An aspartate in a loop of the target lay against a tyrosine, a threonine and an arginine from the starting binder's CDR2. The target was the probable glutamine-hydrolyzing asparagine synthetase (asns) of Dictyostelium discoideum, possibly one domain of it, and the binder was a nanobody. Nothing was measured experimentally; all structures and binding effects were computational predictions.

Target sequence: CGILAILNSLEEASKLRKKALSLSSRLRHRGPDWNGIYQSSDSILTHERLAIVGLENGAQPLLNEDETIALTVNGEIYNHEKLREDLVATGKHTFKTHSDCEPILHLYEDKGDDFVHMLDGDFAFVVYNKKANSFLAARDPIGVVPLYIGWHKDGSIWFSSEMKAIKDDCYKFQPFPPGHYFSSKTK

Starting nanobody: EVQLLESGGGEVQPGGSLRLSCAASGFTVSEAYISWYRQAPGKQREWVSTIYNTGRTYYAESVKGRFTISRDNAKNTLYLQMSSLRAEDTAVYYCVNGAYTFGQDYWGQGTLVTVKP

Computed backbone of the complex, before any changes:
């Protein structure tokens, strides 16, 4: 499975989409060709995965109720049941899937940047709020799930599971450090 | 204000034991995951161990079976119990609360562990 996210690009939307689809195809490993895409005027999130099995997995990117928040994620969230229970108890959220990663969407909505410490799991993700024009990327403290960050000359920030999806377009890129998050608010 | 203070480093013979402490203030240790990292001279920082808010613990392969991470909620303190120490365990050890904001190149002072012949 593979992530590609391009946030706050100055590129024209249709060109951005074509570019992202081409780059996302570099993240395929095996299995059927499967692309999930979420796009706004200046940002795009993609997810490449093998064919979906089981009833609990939803298509990615995962979306909140009004589709203003999108999540692309690799990994597992082991304490997802407790997180889901707490979020449901607030009365503010409706879960669409059985994905163990779906709580991340609602935590971002409720807590902004102050939730990554609550996660028990192996993960790499990007969550994007189109309405607020905000995003956050994070990687587990062990670094089990790969993630890279890159900077494009147009000011956009790129995230990918593998360097090969970003190395040709970004003027600077590096492994995303384990145990960190990147916030659009603090840049 | 959230703070973590590492202590307990020192010199030890190969095969010896040492316990590192990470005293926390400004937050409750059971509400966040906390990790130990280390950096040997001339090497990149490497992950050592994590205790999650759920109580689950994980270890790097290089320390599995020799190091134990734990917490004392009453003292709001984490520990790294190190045993069967080897020369390659020589490093500055850092305690890290939850996820750090990206772009931070400095982890704090840490505590130095030196394993000498």
């Amino acid at each position: 499975c593979g992530i590609l996210a391009i946030l706050n690009s100055l590129e024209e939307a249709s060109k951005l989409r074509k570019k992202a689809l081409s780059l996302s195809s570099r993240l395929r490993h095996r299995g059927p060709d499967w692309n999930g895409i979420y796009q706004s005027s200046d940002s795009i999130l993609t997810h490449e995965r093998l064919a979906i099995v089981g009833l609990e997995n939803g298509a990615q990117p995962l979306l909140n109720e009004d589709e203003t928040i999108a999540l692309t994620v690799n990994g597992e969230i082991y304490n997802h049941e407790k997180l889901r229970e707490d979020l449901v108890a607030t009365g503010k959220h409706t879960f669409k899937t059985h994905s163990d990663c779906e709580p991340i969407l609602h935590l971002y909505e409720d807590k902004g940047d102050d939730f990554v410490h609550m996660l028990d799991g192996d993960f790499a993700f990007v969550v994007y709020n189109k309405k607020a024009n905000s995003f956050l990327a994070a990687r587990d403290p062990i670094g089990v799930v790969p993630l890279y960050i890159g900077w494009h000359k147009d000011g956009s920030i790129w995230f990918s599971s593998e360097m090969k999806a970003i190395k040709d377009d970004c003027y600077k890129f590096q492994p995303f450090p384990p145990g960190h998050y990147f916030s659009s608010k603090t840049k | 204000e959230v703070q973590l203070l590492e202590s307990g480093g020192g010199e030890v013979q190969p095969g010896g034991s040492l316990r590192l402490s990470c005293a926390a203030s400004g937050f409750t240790v059971s509400e966040a995951y906390i990790s130990w990292y280390r950096q040997a001279p001339g090497k990149q920082r490497e992950w050592v161990s994590t205790i999650y808010n759920t109580g689950r613990t994980y270890y790097a392969e290089s320390v599995k079976g020799r190091f134990t991470i734990s917490r004392d909620n009453a003292k709001n303190t984490l520990y790294l119990q190190m045993s069967s120490l080897r020369a390659e365990d020589t490093a500055v050890y850092y305690c890290v609360n939850g996820a750090y904001t990206f772009g931070q190149d400095y982890w704090g002072q840490g505590t130095l562990v030196t394993v000498k012949p």

Numbering ran sequentially along each chain, not by an antibody scheme. Besides that aspartate, Asp120, the site included the target's helical His117, met by CDR1, the loop residues Pro141 and Ile142, and a strand from Gly179 to Phe182 that paired with the CDR3 backbone.

In trial 1, with p.Tyr52Arg + p.Ala99Ser + p.Tyr100Leu, the binder was predicted to hold the target far less firmly than the starting design did. In CDR2, Tyr52 had rested on the target's Leu119, Asp120 and Pro141 and hydrogen-bonded to the Gly121 backbone. In CDR3, Ala99 had touched target Val116, His180 and Tyr181, while Tyr100 paired with the strand and lay against His180. The variant could not be placed reliably. Lost aromatic packing was a plausible cause, but no single substitution could be blamed, and none was kept.

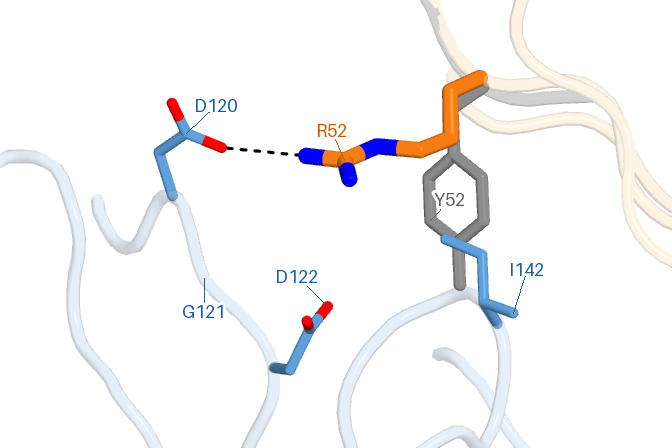
Binder p.Tyr52Arg, with the old binder overlaid on the new pose, the old side chain gray, the new one orange, and target Asp120, Gly121, Asp122 and Ile142 blue. Here and below, any dashes link polar atoms that lie close in one sampled model; a bond that most other predictions lack is treated as absent in the text.

Once p.Glu31Leu + p.Thr54His + p.Thr101Met was considered in trial 2, binding was expected to stay about level with the start. Position 31 in CDR1 only grazed the target with either side chain. Binder His54 preserved threonine's hydrogen bond to target Asp120 but lost its packing there and on Asn79. Met101 in CDR3 exchanged a hydrogen bond to target Tyr181 for packing against Tyr181 and Thr186. Small gains and losses may have cancelled, and the starting design stayed in place.

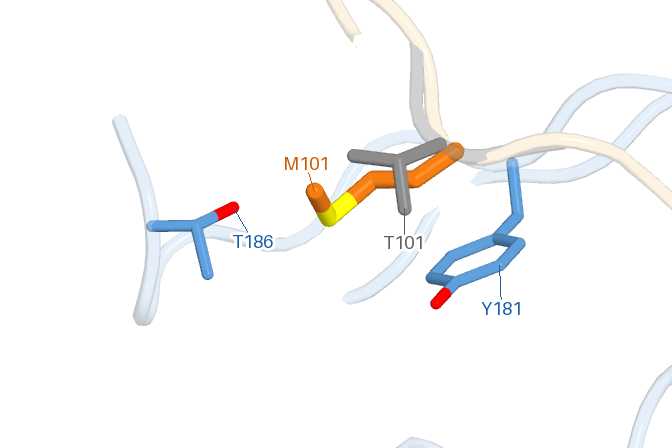
Binder p.Thr101Met beside target Tyr181 and Thr186.

In trial 3, p.Asn97Arg + p.Ala99Pro + p.Phe102Leu, all in CDR3, probably improved binding, going by the prediction. Binder Asn97 had made no lasting contact, whereas Arg97 formed a salt bridge with target Asp114 and leaned on His117. Pro99 added target His117 to alanine's contacts, and its ring may have stiffened the loop. Leu102 kept the backbone bond to target Tyr181 and the packing on Ile149, Pro177 and Phe182, trading Trp151 and Gln174 for Phe176 and His180. The credit could not be divided, and all three were carried forward.

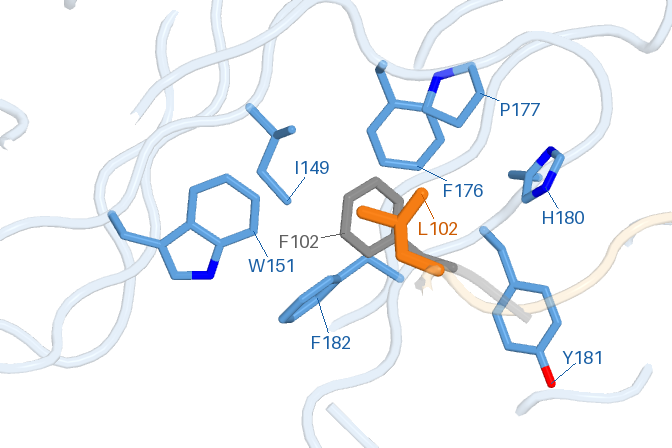
Binder p.Phe102Leu among target Ile149, Trp151, Phe176, Pro177, His180, Tyr181 and Phe182.

With p.Thr54Asn + p.Arg97Asn + p.Pro99Ala in trial 4, the modelled binder held the target much less firmly than the best design so far. The substitutions removed the threonine bonded to target Asp120, the arginine paired with Asp114 and the proline against His117. No dependable pose emerged to show what replaced those contacts, and the variant was dropped.

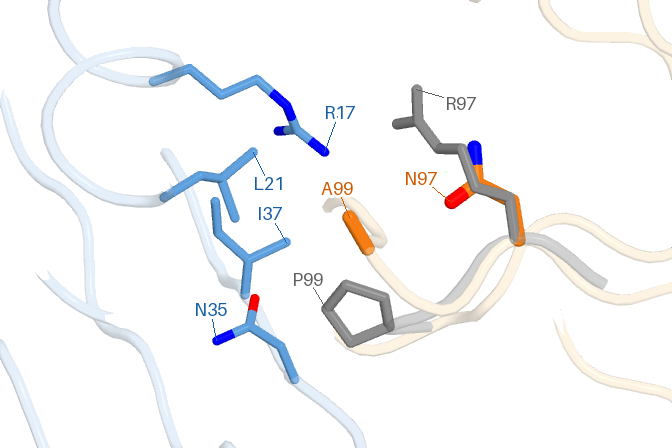
Binder p.Arg97Asn + p.Pro99Ala, with the old binder overlaid on the new pose and target Arg17, Leu21, Asn35 and Ile37 drawn.

For p.Arg97Asn + p.Leu102Tyr, in trial 5, binding was expected to fall far below that of the best design so far. Binder Leu102 had occupied a largely nonpolar patch around target Ile149, Pro177 and Phe182, which might have suited a hydroxyl-bearing ring poorly. However, the arginine that reached target Asp114 went at the same time, and the new pose was too uncertain to separate the effects. Neither substitution was retained.

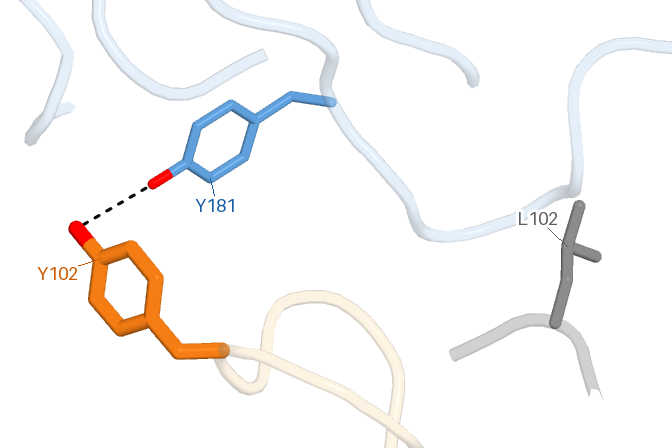
Binder p.Leu102Tyr and target Tyr181, with the old binder overlaid on the new pose.

In trial 6, p.Arg97Asn + p.Leu102Val probably impaired binding, by a large computed margin. Valine, shorter than leucine, may have reached less of the same nonpolar patch, although no trustworthy placement was available to confirm it. Loss of the binder's Arg97 was again an equally possible cause, and the trial 3 design stood.

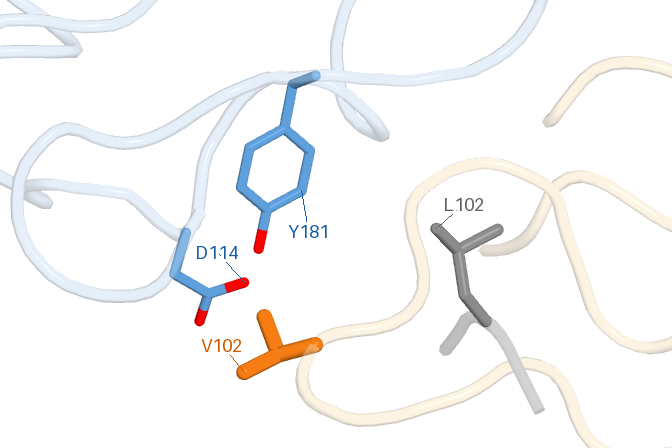
Binder p.Leu102Val and target Asp114 and Tyr181, with the old binder overlaid on the new pose.

With p.Thr54Asn + p.Arg97Asn in trial 7, the binder's predicted hold was far weaker than that of the best design so far. Pro99 and Leu102 were both intact, yet they did not secure a clear pose once the threonine at target Asp120 and the arginine at Asp114 were replaced. Asparagine could offer hydrogen bonds, but neither threonine's methyl group nor arginine's reach and charge. The pair was set aside.

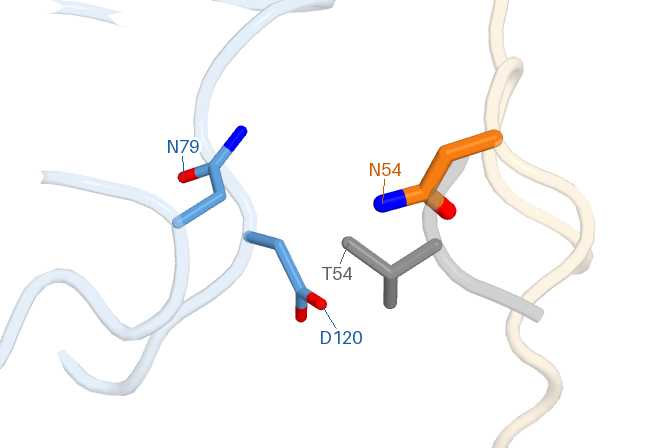
Binder p.Thr54Asn with target Asn79 and Asp120.

Once p.Arg97Asn + p.Pro99Ala was considered in trial 8, binding was expected to decrease sharply relative to the best design so far. Both outgoing side chains had touched target His117, and the variant, which lacked a reliable pose, was discarded. It differed from the start only by Leu102, so leucine alone seemed unlikely to explain the gain in trial 3. Every return to Asn97 had fared badly, suggesting that Arg97 mattered in this background, though it was never changed alone.

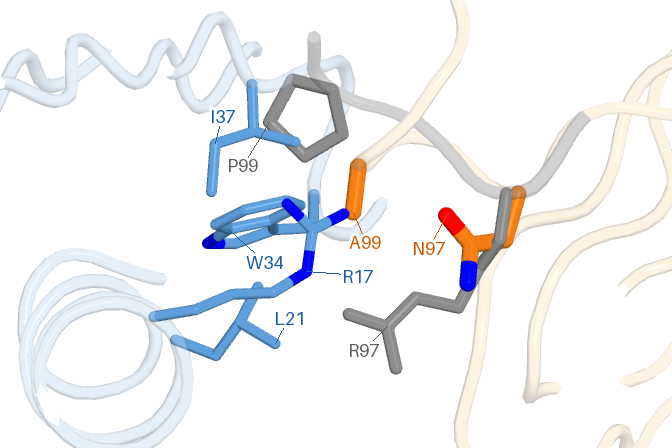
Binder p.Arg97Asn + p.Pro99Ala, with the old binder overlaid on the new pose and target Arg17, Leu21, Trp34 and Ile37 drawn.

In trial 9, p.Ala32Tyr probably improved binding, and the predicted gain was large. Both residues at this CDR1 position touched target His117, but tyrosine presumably gave the histidine ring a much broader surface. The neighbours also shifted: binder Tyr33 lost its backbone bond to target His117 and gained packing on Gly179 and a hydrogen bond to its backbone, while binder Asn53 settled against target Met118. The binder's Arg97 lost both its contacts, so its salt bridge appeared dispensable in this arrangement. Tyr32 joined the best design so far.

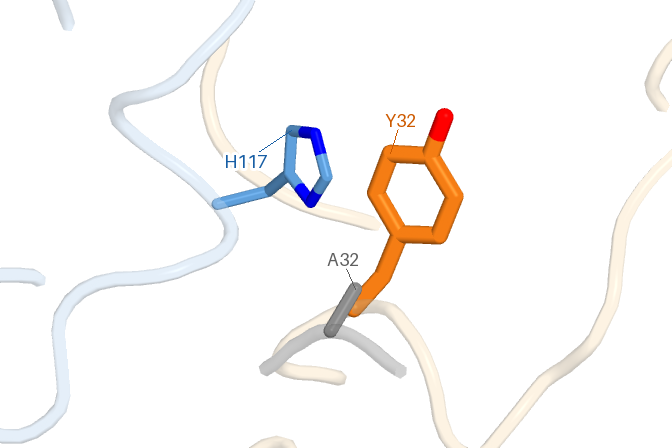
Binder p.Ala32Tyr beside target His117.

With p.Asn53Phe in trial 10, the binder was computed to hold the target less firmly than the trial 9 design. Asn53 in CDR2 had touched target Met118 and hydrogen-bonded to its backbone. Phenylalanine spread across Met118, Leu119 and Asp120, but its ring could not supply that bond, and binder Tyr33 lost its contacts with target His117 and Gly179. Wider packing apparently did not repay those losses, so Asn53 stayed.

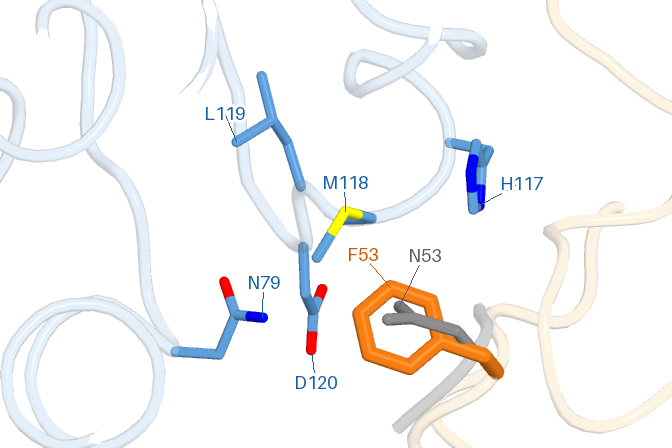
Binder p.Asn53Phe with target Asn79, His117, Met118, Leu119 and Asp120.

For p.Thr101Met alone, in trial 11, binding was expected to remain roughly level with the best design so far. Binder Thr101 by then simply rested on target Tyr181, and methionine did likewise while extending to Thr186. Elsewhere, binder Tyr33 and Tyr58 lost packing on target Gly179 and Ile142, respectively. As in trial 2, the longer side chain seemed tolerated without benefit, and threonine was retained.

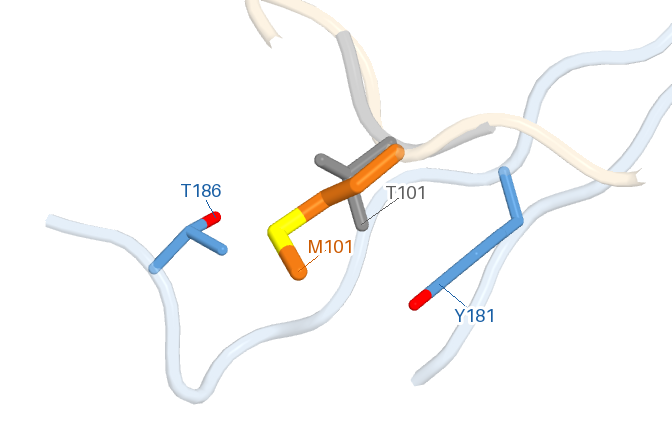
Binder p.Thr101Met with target Tyr181 and Thr186.

In trial 12, p.Asn53Tyr probably impaired binding, severely so in the prediction. Tyrosine still touched target Met118 but lacked the bond to its backbone. Binder Tyr33 also let go of target Gly179, and binder Thr54 stopped packing against Asp120. New contacts with target Pro141 and Leu119 evidently did not compensate, and the substitution was rejected. The bulky ring may have displaced its neighbours, but the contacts did not clearly explain the larger penalty than with phenylalanine.

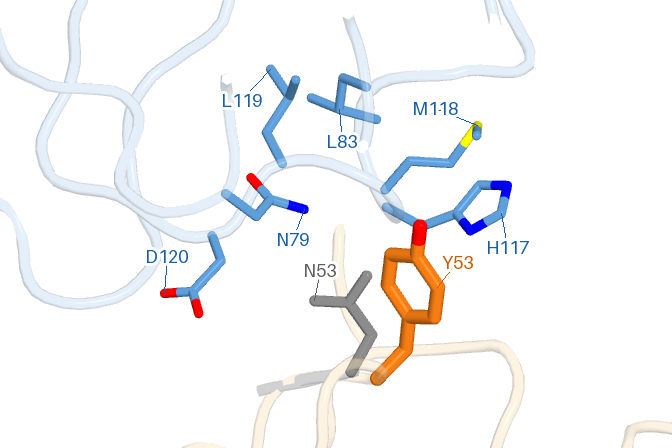
Binder p.Asn53Tyr with target Asn79, Leu83, His117, Met118, Leu119 and Asp120.

With p.Asn53Val in trial 13, the modelled binder held the target less firmly than the best design so far. Valine kept contact with target Met118 and, like both aromatics, lost the hydrogen bond to its backbone. Since a small side chain also did worse, the missing bond was a likelier common cause than bulk alone. Asn53 again remained.

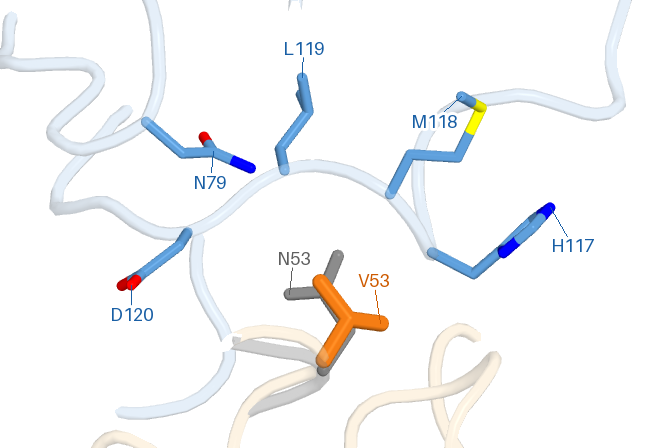
Binder p.Asn53Val with target Asn79, His117, Met118, Leu119 and Asp120.

Once p.Tyr58Asn was considered in trial 14, binding was expected to increase relative to the best design so far. This CDR2 position lay against target Ile142 before and after, and the only other change was lost packing between binder Tyr33 and target Gly179. A smaller polar residue may have fitted more easily, but the contacts did not explain the gain. Asn58 was kept.

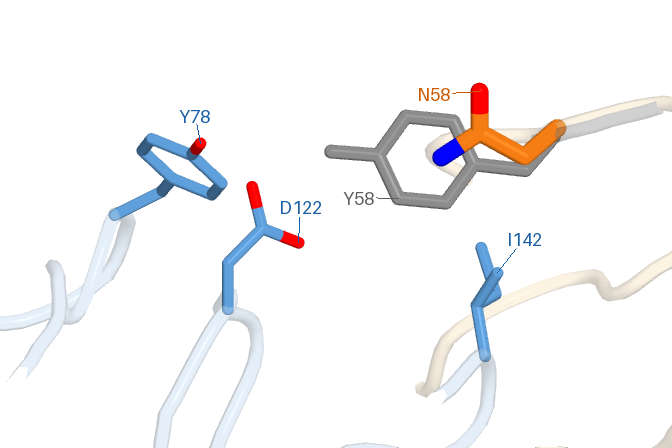
Binder p.Tyr58Asn with target Tyr78, Asp122 and Ile142.

The best design overall carried p.Ala32Tyr + p.Tyr58Asn + p.Asn97Arg + p.Ala99Pro + p.Phe102Leu. It had a confidently modelled interface and was predicted to bind far better than the start.

Final nanobody: EVQLLESGGGEVQPGGSLRLSCAASGFTVSEYYISWYRQAPGKQREWVSTIYNTGRTNYAESVKGRFTISRDNAKNTLYLQMSSLRAEDTAVYYCVRGPYTLGQDYWGQGTLVTVKP

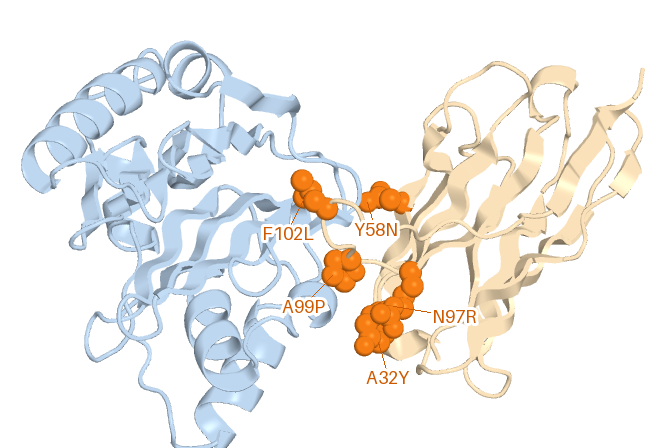
The whole final complex, with the target pale blue, the binder pale orange and side chains that differ from the start as orange spheres.

The predictions favored a binder with tyrosine at position 32 against target His117, beside a Tyr33 that spanned His117, Pro141 and the Gly179 backbone. In CDR2 they favored a small hydrogen-bonding Asn53 for the target's Met118 backbone, and asparagine over tyrosine at 58 by Ile142, while binder Tyr52, Thr54 and Arg56 supplied packing, a hydrogen bond and a positive charge to Asp120. In CDR3 they favored backbone pairing of Tyr100 and Leu102 with the target strand, together with Arg97, Pro99 and Leu102 as a set, although Arg97 made no steady contact in the final model. Position 101 accepted threonine or methionine. They argued against aromatic or nonpolar replacements at 53 and, on the evidence of combined substitutions only, against giving up Arg97 or replacing Tyr52 and Tyr100.